Student: The target is a TfoX/Sxy family protein from Actinomycetes.

Target sequence: MVYSEDLADRVRATLGPRTPFDERKMFGGLAFLVGMRMAVAVAGNDLMVRVGTDGLAAALDRGAGPMAMGGRTMSGWVLVDGAQVADPDDLDAWLTTGVEVARAEPPRSPR

Starting nanobody: QVQLQESGGGLVQPGGSLRLSCAASGRTGSMIAASWFRQAPGKEREFVAVASFTYGVTFYADSVQGRFTVSRDDAKNTVYLQMNSLKPEDTAVYYCAIRFRTSSGRSKRYWGQGTQVTVSS

The predicted pose of the binder on its target:
Amino acid sequence: MVYSEDLADRVRATLGPRTPFDERKMFGGLAFLVGMRMAVAVAGNDLMVRVGTDGLAAALDRGAGPMAMGGRTMSGWVLVDGAQVADPDDLDAWLTTGVEVARAEPPRSPR
Amino acid sequence: QVQLQESGGGLVQPGGSLRLSCAASGRTGSMIAASWFRQAPGKEREFVAVASFTYGVTFYADSVQGRFTVSRDDAKNTVYLQMNSLKPEDTAVYYCAIRFRTSSGRSKRYWGQGTQVTVSS
Repeated sequence: MVYSEDLADRVRATLGPRTPFDERKMFGGLAFLVGMRMAVAVAGNDLMVRVGTDGLAAALDRGAGPMAMGGRTMSGWVLVDGAQVADPDDLDAWLTTGVEVARAEPPRSPR
Repeated sequence: QVQLQESGGGLVQPGGSLRLSCAASGRTGSMIAASWFRQAPGKEREFVAVASFTYGVTFYADSVQGRFTVSRDDAKNTVYLQMNSLKPEDTAVYYCAIRFRTSSGRSKRYWGQGTQVTVSS
């Protein structure tokens, strides 16, 4: 398991006051779930953010990069360098993006 | 503290080409990303292109894919939009936006004032 506990603690502190969330260890990182969907994850010193396919252009404009895993592009996700979220307001903005996108995806099952 | 100025717009025939420039003045850090948007009269502003300079990728709206190219000249602190095979539907005011790194991990996005592109026979 290779991820920044300091960044994870900052994510917990930011999300906790505003929304219920769950944590799940996966693929060398720590995922944060809202409404049973991954909203963000901490991997190494960086933040992965769910932006959806429609959100990719805006996220790149904000300074994020494409997300790839084992040579595969992860559609709908971006990588934000940990330095870009050192300021609490910048972290808050990226977490808000991921949470809102995770909430917005309609359910596929009848309940 | 940072100002962006677009230039290179004008009147061009269908099938023609133009190169827009977006020059930054003032104290800047490194360029992280640049975007182009356009707005035709009576329409909402629409995305045209984005380049992530940190990660070396570009993304284009479907309507311009294969015809437009974003590039930059770091020495001149300038971003370009090369527009080829222009169509009347490309007529709009074009706006650039550039995000610069300012302090440790921080960044800020600045907008230009726009330049008119008119494609007409």

Tutor: Every structure and outcome here is a computed prediction, with no binding measurements behind it.

Student: With residues numbered sequentially along each chain, are the binder replacements I32R, S52D, S104G and R106S predicted to improve recognition of the target?

Tutor: No, predicted recognition worsens sharply. In the starting design, our baseline, Ile32 in CDR1 rests on the target's Gly63, and Arg106 in CDR3 forms salt bridges with its Asp87 and Asp90. The binder's Ser52 only grazes the target, and Ser104 makes no lasting contact. The variant has no reliable pose, and the cause could lie with any of these replacements.

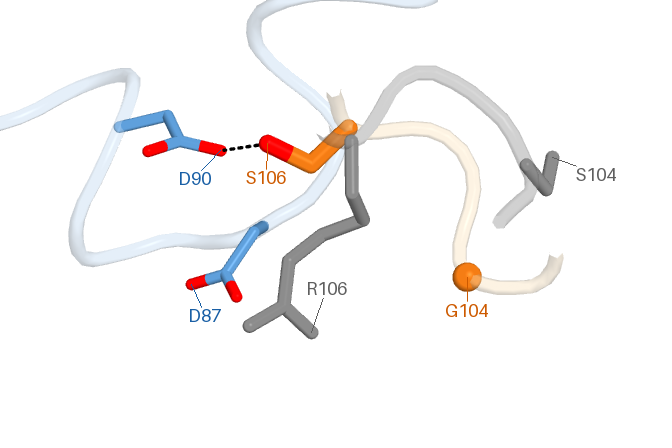
R106S and S104G near the target's Asp87 and Asp90, with old side chains in gray, new ones in orange and target residues in blue. The close-ups each come from a single predicted structure, whose polar contacts are dashed; some don't hold up in repeat predictions, and the text doesn't count them.

Student: Does R99Q give better predicted affinity than the baseline has?

Tutor: No, much poorer predicted affinity. Arg99 in CDR3 hydrogen-bonds to the backbone of the target's Asp61 and lies against its Arg62. With glutamine, no convincing complex emerges. Being shorter and neutral, it probably lacks the reach and charge that suit this spot.

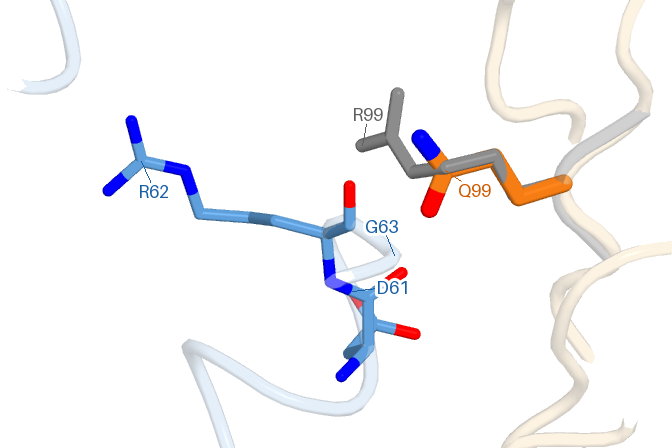
R99Q overlaid on the baseline pose, beside the target's Asp61, Arg62 and Gly63.

Student: What is the predicted effect of Y55H, F59I, R99K and G105T on complex formation?

Tutor: It is predicted to be strongly disfavoured. In the baseline's CDR2, Tyr55 covers the target's Ala64, Gly65 and Pro66, and Phe59 touches its Ala57. The binder's Gly105 only brushes the target. Lysine keeps the charge at 99 but lacks arginine's broad hydrogen-bonding head, and both CDR2 side chains shrink. Any of this could explain the uncertain pose.

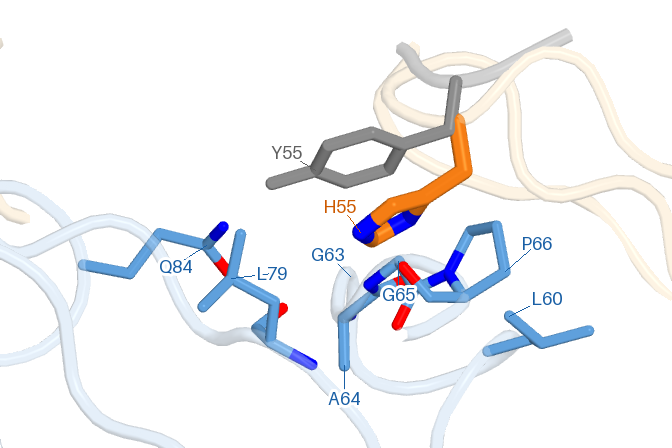
Y55H overlaid on the baseline pose, near the target's Ala64, Gly65 and Pro66.

Student: Is recognition expected to improve with I32V, Y55S, F59D and R106E?

Tutor: No, it is expected to become far worse, with no dependable pose. The aromatic rings at binder positions 55 and 59 give way to small polar groups, and valine offers the target's Gly63 less surface. Glu106 also brings negative charge where arginine paired with the target's Asp87 and Asp90. These effects cannot be separated.

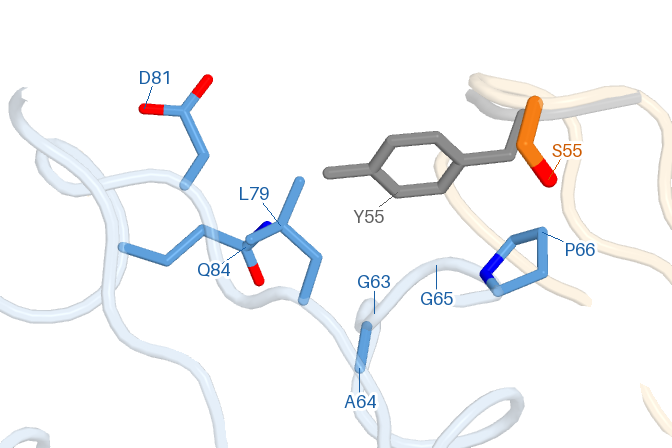
Y55S overlaid on the baseline pose, with the target's Gly63 through Pro66.

Student: Does A33D raise predicted affinity above the baseline's?

Tutor: No, predicted affinity falls steeply. Ala33 in CDR1 sits against the target's Asp61, which also engages the binder's Ser35 and Arg109. Aspartate would crowd a second negative charge into that space, a likely reason why the variant finds no settled position.

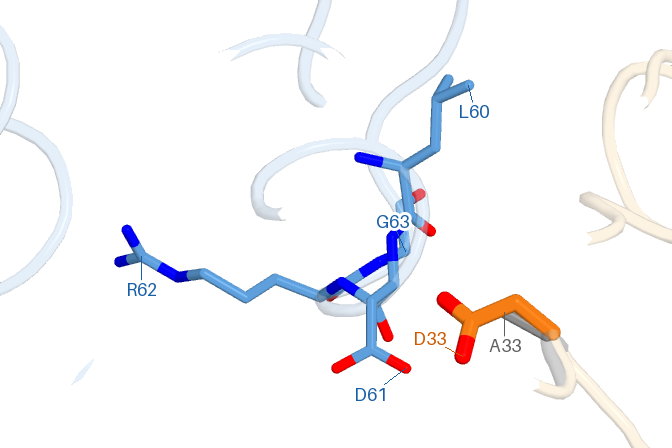
A33D overlaid on the baseline pose, next to the target's Leu60, Asp61 and Arg62.

Student: How should Y55T affect complex formation?

Tutor: The prediction is strongly unfavourable. The binder's Tyr55 lies across the target's loop from Ala64 to Pro66, whose small residues and proline ring suit a flat aromatic partner. Threonine keeps a hydroxyl but cannot cover that surface. This replacement alone leaves the pose uncertain, suggesting that the large ring matters.

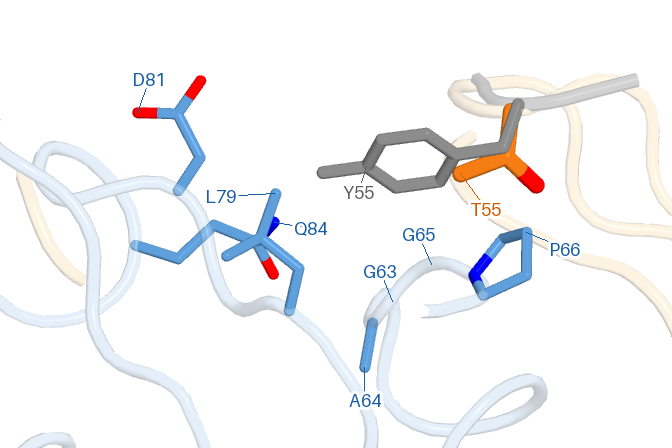
Y55T overlaid on the baseline pose, facing the target's Ala64, Gly65 and Pro66.

Student: Do S52D, T54S, Y55R and V57S improve modelled recognition?

Tutor: No, modelled recognition worsens. All lie in CDR2, where Thr54 has no regular partner and Val57 nestles against the target's Leu60 and Pro66. Replacing Tyr55 and Val57 with charged and polar side chains plausibly weakens that nonpolar patch, but there is no trustworthy pose in which to check.

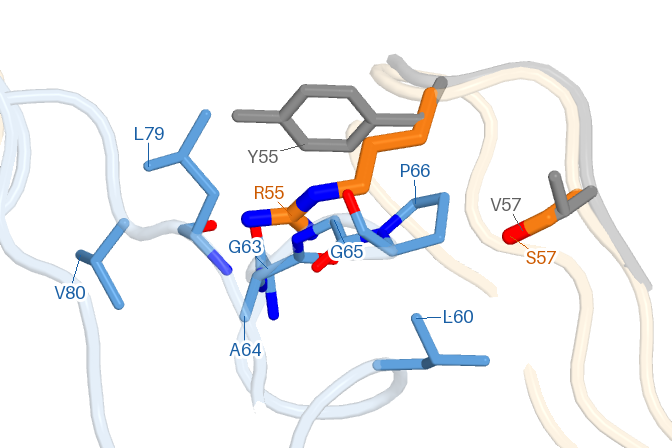
Y55R and V57S overlaid on the baseline pose, near the target's Leu60 and Gly63 through Pro66.

Student: Would A33I, Y55G, S104G and R106S give better computed affinity than the baseline?

Tutor: No, poorer computed affinity, and the binder cannot be placed with confidence. Isoleucine adds bulk beside the target's Asp61, glycine removes the ring at 55, and serine gives up the charge at 106. The ring's loss fits what Y55T shows, though its share here is unknown.

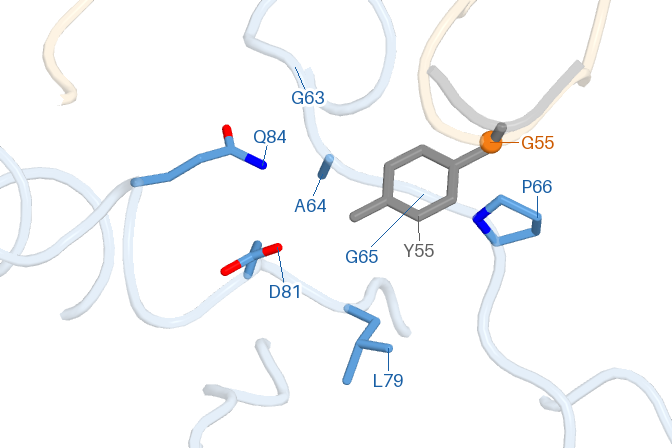
Y55G overlaid on the baseline pose, alongside the target's Gly63 through Pro66.

Student: What do S52N, T54I, R106Y and K108E do to predicted complex formation?

Tutor: Complex formation is predicted to be favoured, and this design becomes the baseline. Where the binder's Ser52 hardly reached the target, Asn52 hydrogen-bonds to the backbone of its Leu60 and Ala64 and packs against Leu60. An amide suits exposed backbone because it can both donate and accept hydrogen bonds. The binder's Ile54 adds a contact with the target's Gly63.

In CDR3, Tyr106 loses arginine's salt bridges and has no stable partner, while position 108 has none before or after. Arg99 gains a salt bridge to the target's Asp61, and Arg109 keeps its own but no longer packs against that residue. The new CDR2 contacts may drive the gain, but no replacement is isolated.

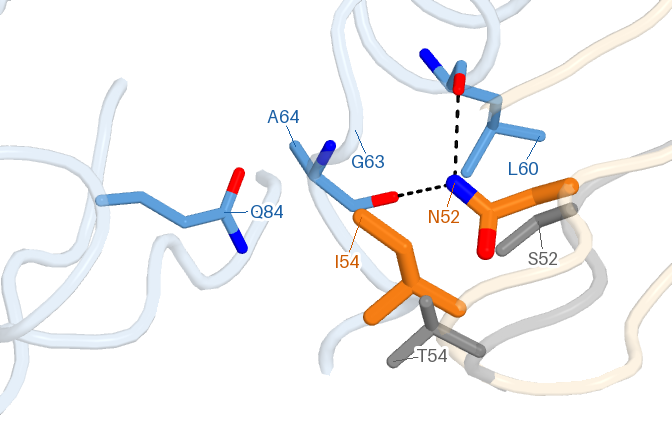
S52N and T54I with the target's Leu60, Gly63, Ala64 and Gln84.

Student: Is R109Y predicted to improve recognition over this baseline?

Tutor: No, predicted recognition is much worse. Arg109 in CDR3 forms a salt bridge with the target's Asp61, which neutral tyrosine cannot do. No credible pose remains, so the charge pairing seems important even with the binder's Arg99 nearby.

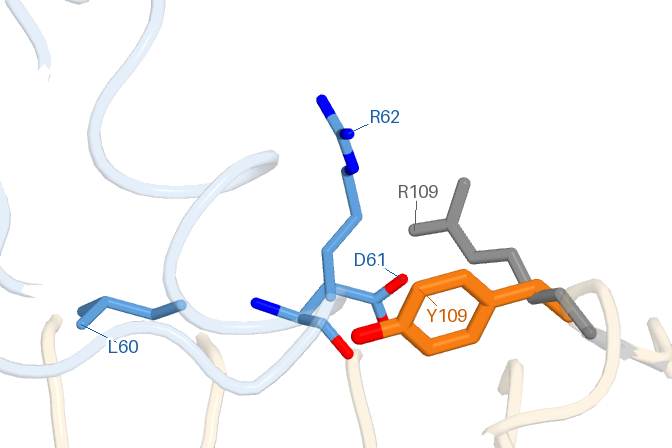
R109Y overlaid on the baseline pose, by the target's Leu60, Asp61 and Arg62.

Student: Does R101P give better predicted affinity than the baseline?

Tutor: Yes, far better predicted affinity, so it is carried forward. Neither arginine nor proline at this CDR3 position touches the target consistently, so direct contacts do not explain it. Further along the loop, however, Tyr106 now packs against the target's Gln84, and its backbone hydrogen-bonds to the target's Asp90. Proline restricts backbone motion and may hold CDR3 in a shape that presents Tyr106.

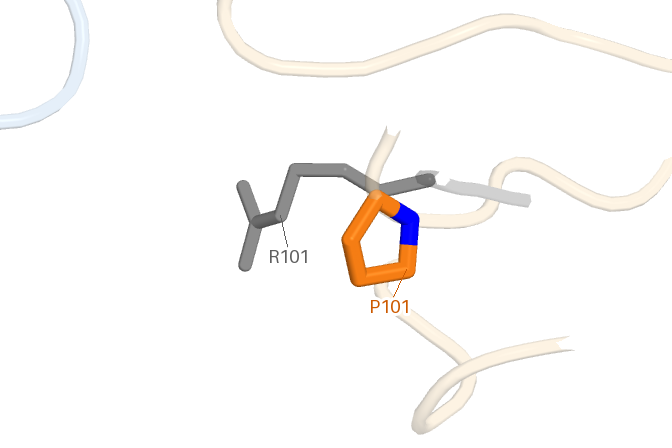
R101P, with no target residue close enough to be drawn.

Student: What is the forecast for complex formation with I32M, N52R, R99P and Y106D?

Tutor: It is predicted to be heavily disfavoured, with no clear pose. The binder's Ile32 is by now only lightly in contact, but the other positions all make hydrogen bonds. Arginine may be too long for Asn52's niche, Pro99 cannot form a salt bridge with the target's Asp61, and Asp106 brings like charge near its Asp90. No single culprit can be named.

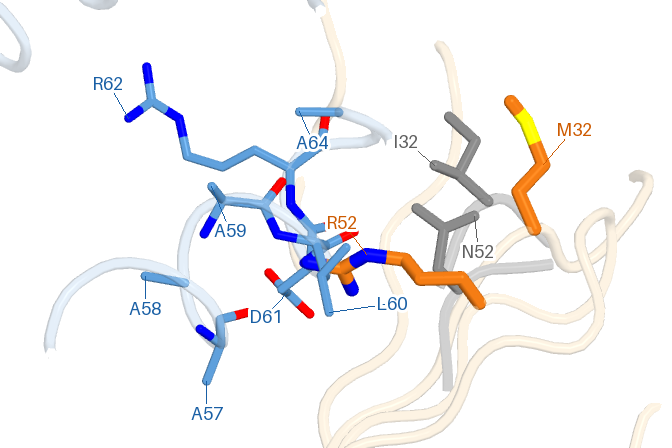
N52R and I32M overlaid on the baseline pose, around the target's Leu60, Asp61, Arg62 and Ala64.

Student: Does Y106R improve predicted recognition?

Tutor: No, predicted recognition worsens. Restoring the binder's original arginine brings packing against the target's Asp87 and Asp90 and a salt bridge to Asp90. Lost are tyrosine's contact with the target's Gln84 and the backbone hydrogen bond. With Pro101 present, the ring's fit appears to be worth more than the charge pair.

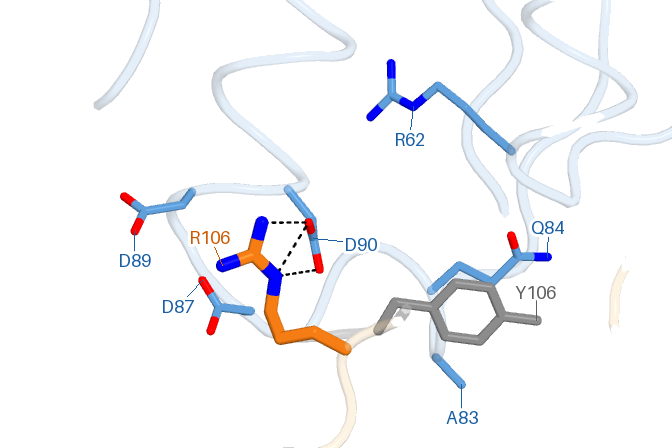
Y106R among the target's Gln84, Asp87 and Asp90.

Student: Are I32Y, A34H, F59W and R99Q expected to give better affinity than the baseline?

Tutor: No, expected affinity is far poorer, and the pose is unresolved. The binder's Phe59 rests on the target's Leu56 and Ala57, where tryptophan may be too bulky. Larger rings also arrive at binder positions 32 and 34, which have little or no target contact. R99Q is damaging by itself in the starting design and could suffice here, so the others cannot be judged.

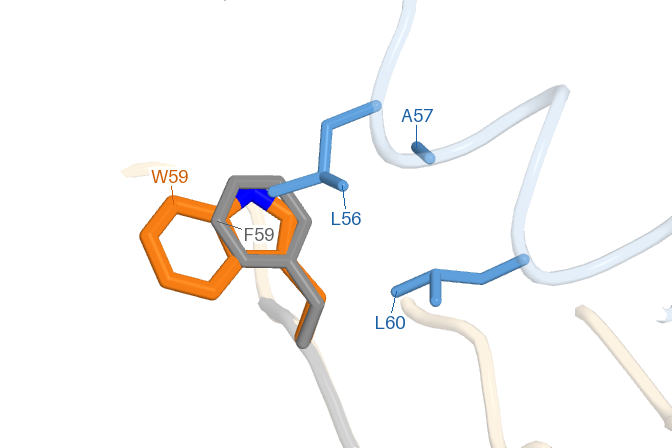
F59W overlaid on the baseline pose, against the target's Leu56, Ala57 and Leu60.

Student: What is predicted for complex formation with Y106S?

Tutor: It is predicted to be disfavoured. The binder's Ser106 just skims the target's Asp90, losing both the hydrogen bond and the packing on its Gln84. Serine has the same backbone groups, so this result and Y106R together suggest that the ring helps position the backbone.

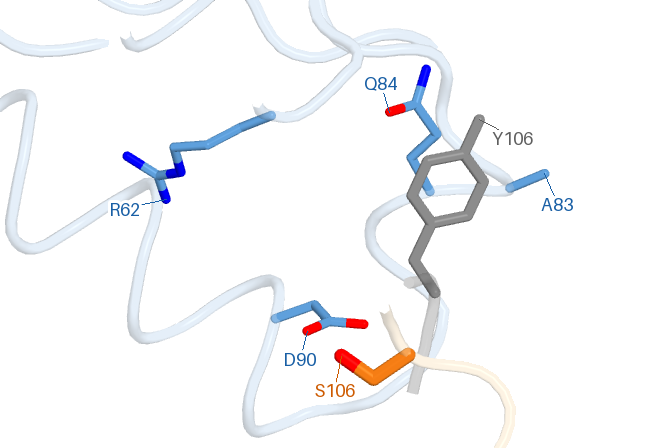
Y106S near the target's Ala83, Gln84 and Asp90.

Student: Do A33S, Y55R, Y106R and R109Q improve computed recognition?

Tutor: No, computed recognition drops sharply, leaving no well-defined complex. The binder loses its rings at 55 and 106 and the salt bridge from 109 to the target's Asp61, while Ser33 adds a hydroxyl beside that aspartate. Single replacements at 55, 106 and 109 each fare badly, so several losses may add up.

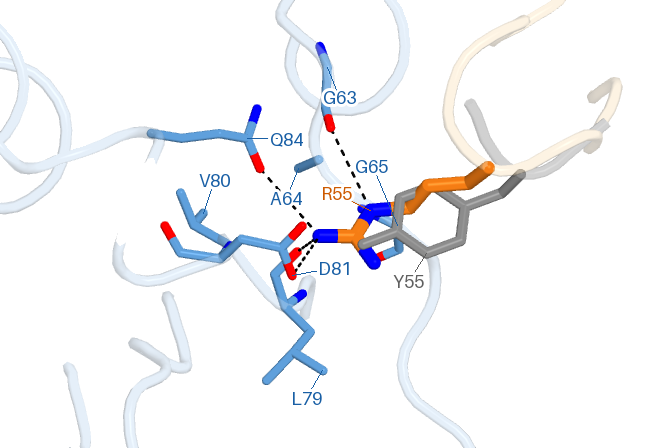
Y55R near the target's Gly63, Ala64, Gly65 and Leu79.

Student: Which design is best overall?

Tutor: The one carrying S52N, T54I, R101P, R106Y and K108E. It is predicted to bind far better than the start, although its modelled interface is only moderately confident.

Its sequence is: QVQLQESGGGLVQPGGSLRLSCAASGRTGSMIAASWFRQAPGKEREFVAVANFIYGVTFYADSVQGRFTVSRDDAKNTVYLQMNSLKPEDTAVYYCAIRFPTSSGYSERYWGQGTQVTVSS

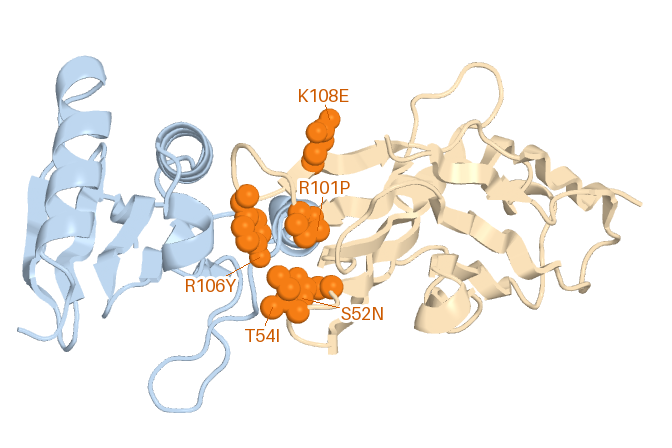
The whole final complex, with the target in pale blue, the binder in pale orange and side chains that differ from the start as orange spheres.

Student: So what does this target want from a binder?

Tutor: The predictions favour surrounding the target's Asp61 with the binder's arginines at 99 and 109, a hydrogen-bonding Ser35 and a small Ala33. Nonpolar binder side chains, Phe47, Val50, Val57 and Phe59, cover the target's helical patch of Leu56, Ala57 and Leu60. For its loop from Gly63 to Pro66, they favour a broad ring at binder position 55, with Asn52 reaching the backbone and Ile54 alongside, though those two are only assessed within a group. In CDR3, they favour Pro101 and a Tyr106 that meets the target's Gln84 and Asp90.

They argue against an acid at binder position 33, neutral replacements for Arg99 or Arg109, a small side chain at 55, and trading Tyr106 for serine or arginine, even when that buys a salt bridge.